The target is a haloacid dehalogenase from Chloroflexota.

Target sequence: MHKHKTAVFVKLIEDGKLPLRPGVKRLMKEVNDAGLLLGICTTSNEKAAQAVVNGLLSDIEFEFVLAGDIVSKKKPDPEIYNLALTKSGFSPEECIVIEDSRNGVLAARAAGLNIVATTNVYTASEDLSPANIIVTCLGDADGEKCELKKGGEGMDYEGVLHLSQLMDYFEPTK

Starting nanobody, numbered sequentially along the chain rather than by an antibody scheme: EVQLVESGGGLVQAGGSLRLSCVASGIDLGLNVLAWYRQPPGNERDWVATIGLAATNYADSVKGRFTVSRDNAKNTLYLQMNSLEPEDTATYYCWDKDNRIWGQGTLVTVSS

This is the structural model for those sequences.
Amino acid sequence: MHKHKTAVFVKLIEDGKLPLRPGVKRLMKEVNDAGLLLGICTTSNEKAAQAVVNGLLSDIEFEFVLAGDIVSKKKPDPEIYNLALTKSGFSPEECIVIEDSRNGVLAARAAGLNIVATTNVYTASEDLSPANIIVTCLGDADGEKCELKKGGEGMDYEGVLHLSQLMDYFEPTK
Amino acid sequence: EVQLVESGGGLVQAGGSLRLSCVASGIDLGLNVLAWYRQPPGNERDWVATIGLAATNYADSVKGRFTVSRDNAKNTLYLQMNSLEPEDTATYYCWDKDNRIWGQGTLVTVSS
């Protein structure tokens, strides 16, 4: 009997001019294929968030898309992540957040969530250390590979960070 | 040398209260994300509550009865348990999510 319940909350790149970071769409498909809850939590306004969804992610199913203009307080305030927890009905222990900024990491941490931070050239100087795992990207088998910067002890990921590995890592050890 | 040590468990009658403590040594609990779990006899560990920097979340079964707090000056996590019921009988564990460390557990027995 399968006993895992997991929700994944993904921050979208706020400017729709940039392509998705390596592995983001792959991970989203993995969440969909596993029948698990997938949500978007972004500081971008609803119009910008919807443009990315419609343009790049039309084949992905989201339980919800939470844009910054539906909350009164923006990251690093946890309001958007607290709203995601309420809408999902899951505990913070059952949720994994993919973030790419210090403010996003601080917001997710304030909500008590499990956090994977990805870096990029625009955020390379930001202190992402409050995240549980820091990687260069999530990686793709036929593309850019993941490099682990912090956390992830014991994961055998071989350059691609999959949903199953994240779920195993964040499961408290017995 | 790193340890989390729970205390405050014991035998209590239904309707009673207990306060559990989890004291850390060798690490600073600081701003870590911390949680309480419990393991009823013969069962798996169940999530009870998680305390982050600005938010605390509780399992539905304990909402309104249990309160988590921390005292950073004493490097201690607390669980205040009120209106205890026999189904609250379990070994209670603290968990430091950032360091991935369990405490040893403290047994709470609630008699009817």

Nothing was measured in a lab: every structure and outcome here is a computed prediction.

For binding to the target, V33E with L53Y was predicted to be harmful. The binder's V33, in CDR1, had packed against the target's G112, while L53, in CDR2, had only grazed R109 and A110. The variant could not be placed reliably on the target. Burying a charge against glycine may have been costly, but the larger tyrosine could also have been responsible.

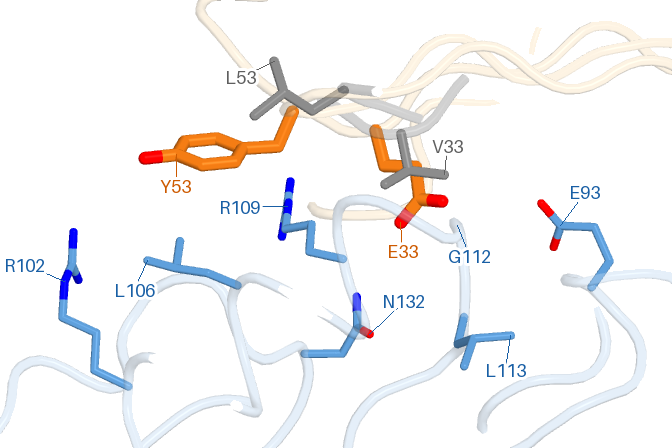
V33E and L53Y near the target's E93, R109 and G112, with old side chains in gray, new ones in orange and target residues in blue. Dashes in these pictures mark polar contacts in a single prediction; only those that persist from model to model count as bonds in the text.

The N57K variant, set against the baseline (the best design so far, here still the start), was modelled as a weaker binder. The CDR2 asparagine had rested on the target's P92, and with lysine the binding arrangement became uncertain. A flexible, charged chain was plausibly a poor partner for the nonpolar proline ring.

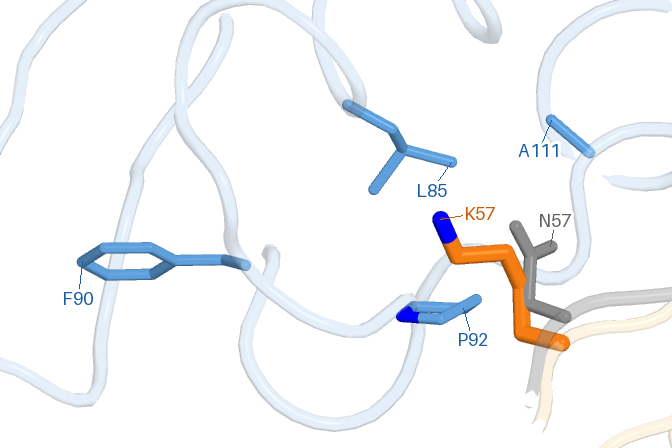
N57K beside the target's L85, F90, P92 and A111.

The predicted affinity conferred by T50Y with W95L trailed that of the baseline. The binder's T50, in CDR2, had packed on the target's P92 and hydrogen-bonded to E93, and W95, in CDR3, had lain against P172. No dependable complex emerged. Tyrosine may have crowded the first site, or leucine may have covered the second less well than tryptophan.

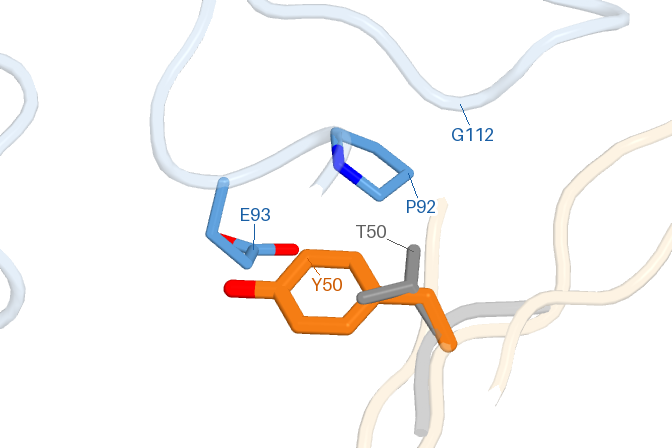
T50Y, laid onto the earlier design's pose, with the target's P92, E93 and G112.

Against the baseline, A54G with R100Q likely lost on binding. The binder's A54, in CDR2, had scarcely reached the target's P78 and A110, whereas R100, in CDR3, had packed on Y169 and hydrogen-bonded to its backbone. The variant's position was unresolved. Shortening the arginine put more contact at risk, although neither change was tried alone.

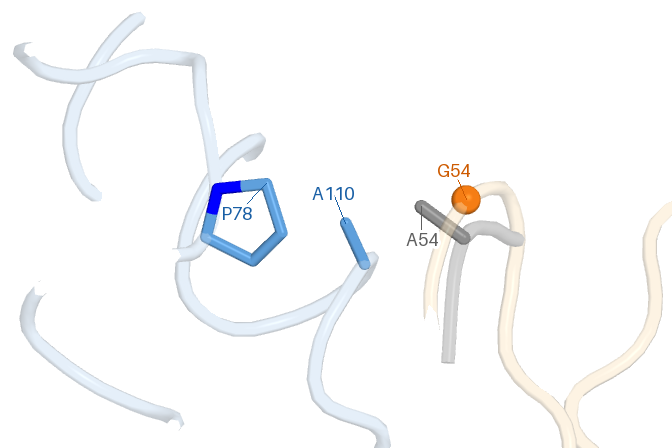
A54G near the target's P78 and A110.

L31Y was computed to be about equivalent to the baseline, and was not kept. The CDR1 leucine had hydrogen-bonded to the target's R109 through its own backbone, while the tyrosine only brushed that residue. The added ring found no new partner, and losing the bond had no evident cost.

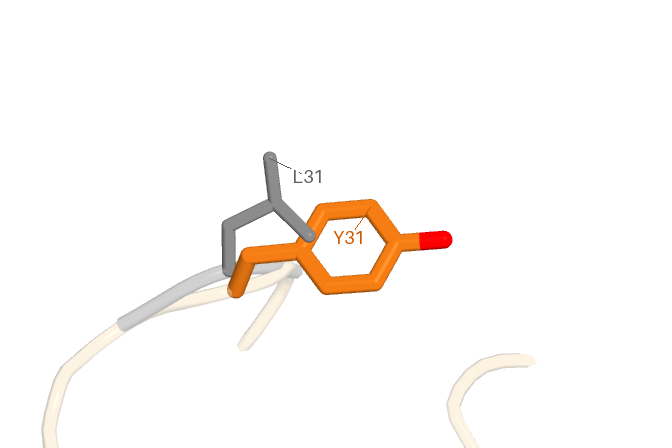
L31Y, with no target residue close enough to be drawn.

In the model, A55S probably boosted affinity for the target. The CDR2 alanine had made a backbone-to-backbone hydrogen bond with the target's A110. Serine bonded to the A110 backbone through its side chain and also to N82. A hydroxyl adds polar reach with little bulk, which seemed to suit this edge of a target helix. A55S entered the baseline.

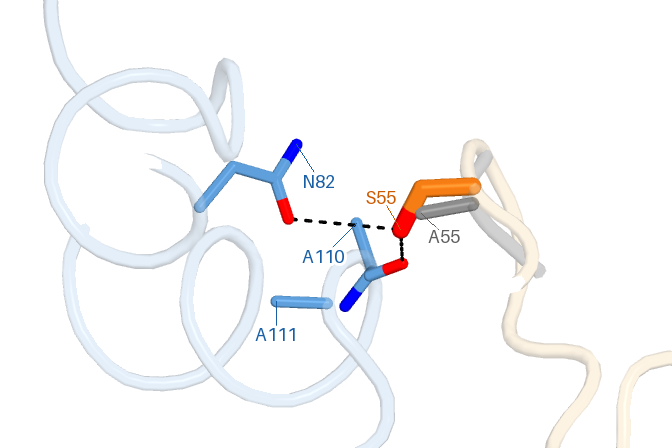
A55S with the target's N82, A110 and A111.

For binding, T50R was predicted to be very harmful. Threonine had both touched the target's P92 and bonded to E93, and the arginine variant had no trustworthy placement. Arginine might look like a natural partner for that glutamate, but this result and the earlier tyrosine were both consistent with a site too tight for a large side chain.

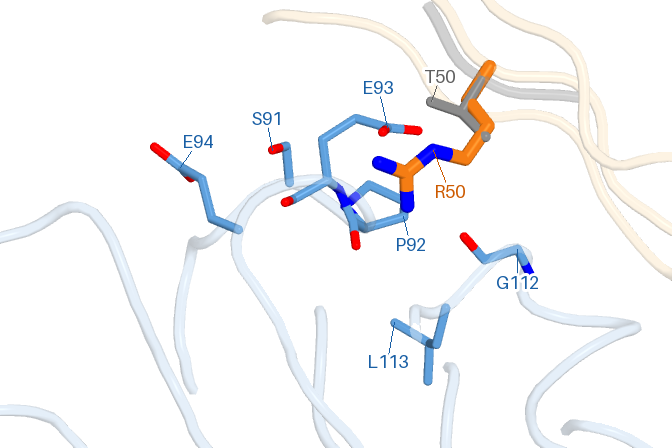
T50R, laid onto the earlier design's pose, near the target's S91, P92, E93 and E94.

The V33T variant was expected to bind more weakly than the baseline. Valine's packing on the target's G112 gave way to an uncertain complex. Threonine has nearly the same shape, with a hydroxyl in place of one methyl, so the result suggested a need for a nonpolar surface here. The earlier glutamate fitted that reading too.

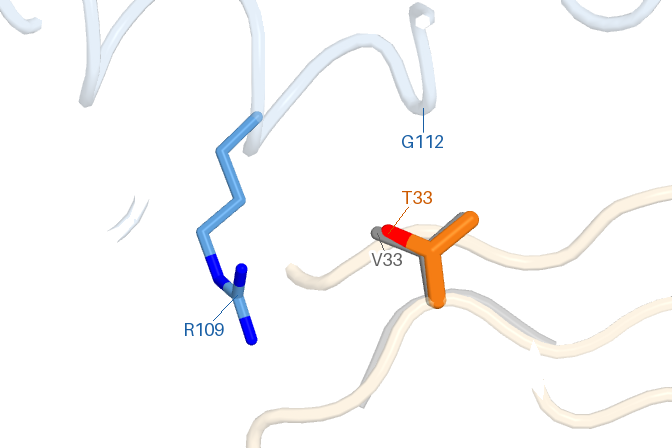
V33T next to the target's R109 and G112.

The modelled affinity conferred by N57Y with R100Y fell far below that of the baseline. The original residues had contacted the target's P92 and Y169, respectively, and the variant settled into no reliable position. Either bulky ring could have been responsible. Replacing the binder's R100 had again accompanied a loss, but again alongside another change.

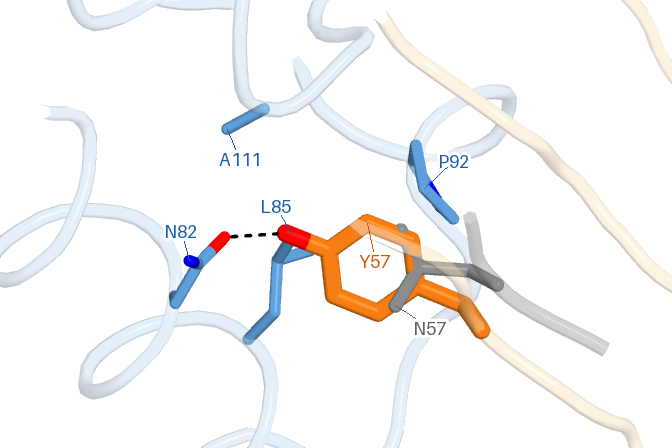
N57Y among the target's N82, L85, P92 and A111.

Against the baseline, N57H likely won on predicted binding. Where asparagine had only packed on the target's P92, histidine packed on both P92 and L85 and hydrogen-bonded to N82 and the backbone of A111. Its compact ring offers a flat face and polar nitrogens together, a combination that lysine and the larger tyrosine presumably could not match. N57H was carried forward.

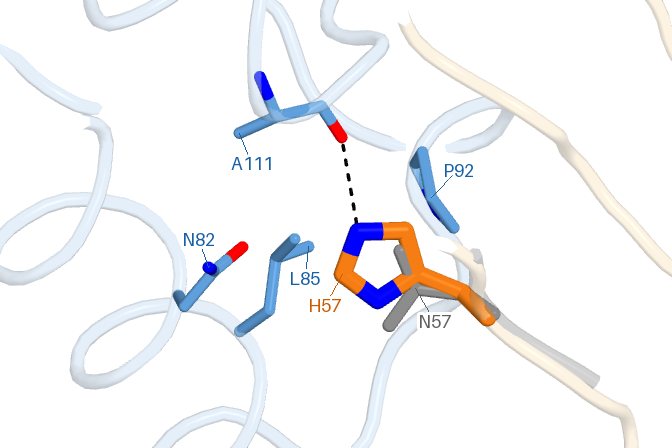
N57H with the target's N82, L85, P92 and A111.

G30R with A54G was computed to be stronger than the baseline. Binder position 30, in CDR1, had no stable target contact before or after. A54 by now both packed on the target's A110 and shared a backbone hydrogen bond with it. Glycine kept the bond and gave up the packing, while the neighbouring L53 gained its own backbone bond to A110.

Glycine's flexibility may have let CDR2 settle against the helix, though the credit could not be divided between the changes. Both were kept, including the A54G that had earlier been part of a losing pair.

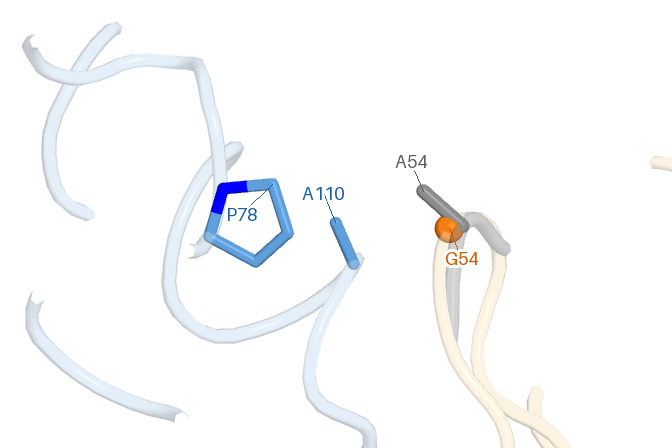
A54G beside the target's P78 and A110.

In the model, K97Y probably lowered affinity sharply. The CDR3 lysine had formed a salt bridge with the target's E93, hydrogen-bonded to the G112 backbone and to N114, and packed on N114. With tyrosine, no convincing complex was found. A slender chain ending in a positive amine can serve several oxygen atoms at once, which a rigid, neutral ring is unlikely to do.

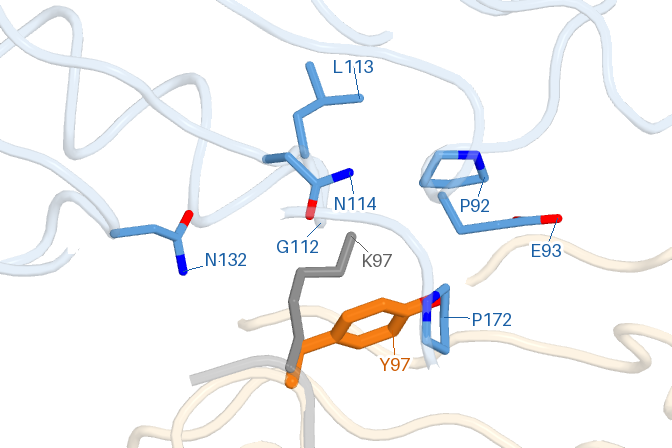
K97Y near the target's E93, G112 and N114.

For binding, L29V with N32H was predicted to be beneficial. Both positions lay in CDR1. Position 29 made no lasting target contact with either residue, and position 32 only skimmed the target's R109 before and after. The contacts did not explain the gain, but both changes joined the baseline.

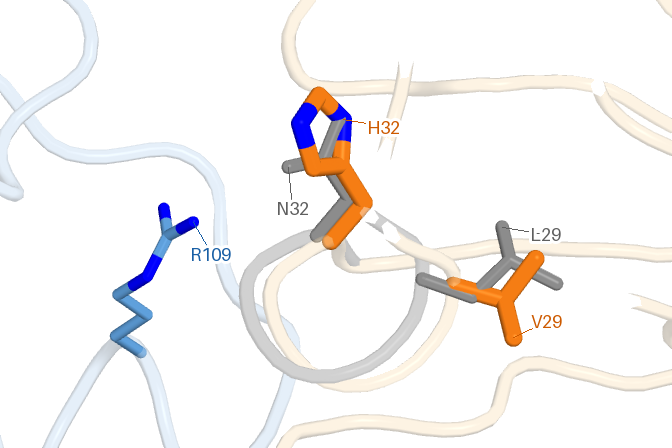
N32H and L29V with the target's R109.

The L31Q variant, set against the baseline, was modelled as a stronger binder. Glutamine made the same hydrogen bond from its backbone to the target's R109 as leucine had, so no new contact accounted for the result. A polar side chain may simply have suited an exposed position better than leucine or tyrosine. L31Q was retained.

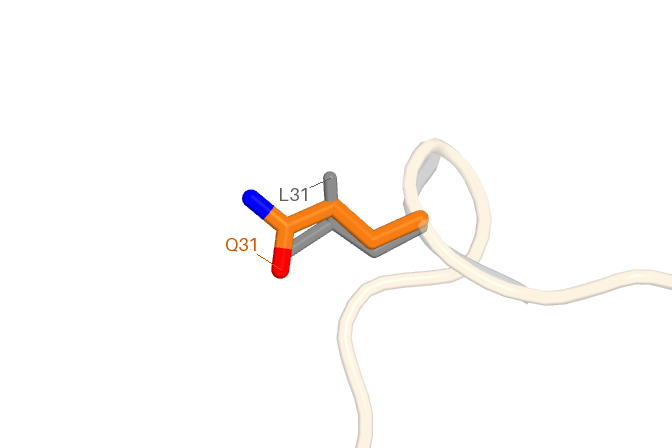
L31Q, with no target residue near enough to appear.

The predicted affinity conferred by L53F with S55I lagged far behind that of the baseline. Phenylalanine preserved leucine's packing on the target's R109 and backbone bond with A110, and added packing on A110. Isoleucine merely leaned on N82, losing serine's hydrogen bonds to N82 and A110.

The disturbance spread along the binder: G54 lost its bond with A110, H57 its bond to N82, and K97 its packing on N114. Replacing the small hydroxyl with a branched hydrocarbon was the likelier cause, although it was not isolated.

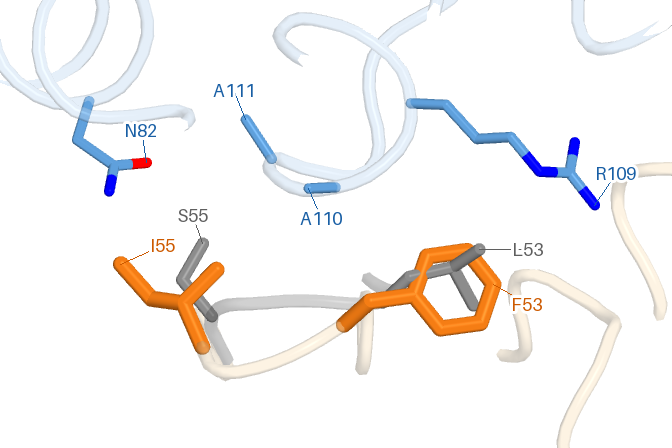
S55I and L53F with the target's N82, R109, A110 and A111.

Against the baseline, Q31Y with S55H likely lost heavily on predicted binding. Tyrosine kept the backbone bond to the target's R109. Histidine packed on P78 but made none of serine's bonds to N82 and A110, and the binder's L53 lost its backbone bond with A110. Tyrosine at 31 had earlier tied with leucine, so it may have surrendered glutamine's advantage, but the broken contacts pointed mainly to excess bulk at 55.

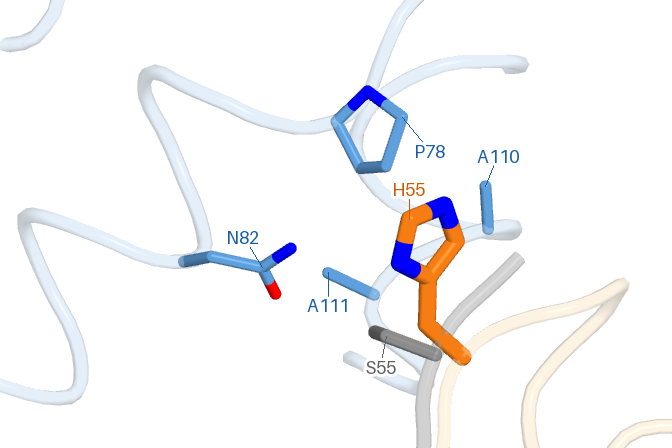
S55H near the target's P78, N82, A110 and A111.

The best design overall was therefore the baseline reached with L31Q, carrying L29V, G30R, L31Q, N32H, A54G, A55S and N57H. It was predicted to bind far better than the start, with a confidently modelled interface.

Final sequence: EVQLVESGGGLVQAGGSLRLSCVASGIDVRQHVLAWYRQPPGNERDWVATIGLGSTHYADSVKGRFTVSRDNAKNTLYLQMNSLEPEDTATYYCWDKDNRIWGQGTLVTVSS

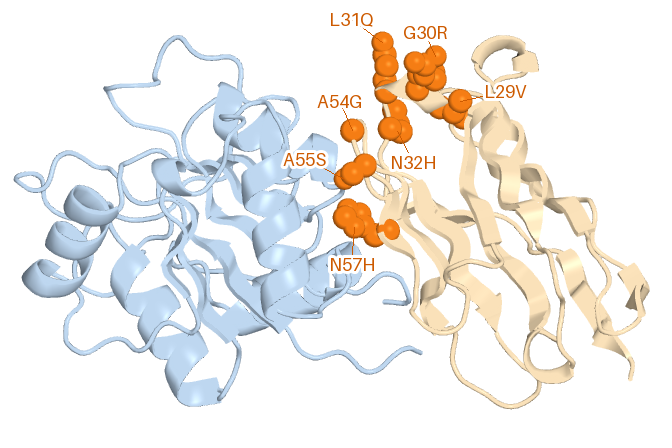
The whole final complex, with the target in pale blue, the binder in pale orange and side chains that differ from the start as orange spheres.

For this target, the predictions favored a binder that met the acidic E93 with lysine at 97, which also reached G112 and N114, and with a small hydroxyl-bearing threonine at 50. They favored nonpolar valine at 33 against G112. Along the target's R109 to A111, they favored close backbone pairing by CDR2, with serine at 55 and histidine at 57 both bonding to N82 and the histidine covering L85 and P92. Glycine at 54 belonged to this arrangement without being tested alone. In CDR1, glutamine was preferred at 31, for reasons the contacts left open.

The rest of the modelled interface rested on positions never changed singly. The binder's Y37 and W47 met the target's S91 to E93 stretch, D98 paired with R109, R100 lay on Y169, W95 and W102 covered P172, and E44 reached the M1 backbone.

The predictions argued against large side chains at binder position 50, polar ones at 33, lysine at 57 and an aromatic replacement for K97. Less certainly, because the changes came in pairs, they also argued against bulk at 55, tyrosine at 57 and giving up R100.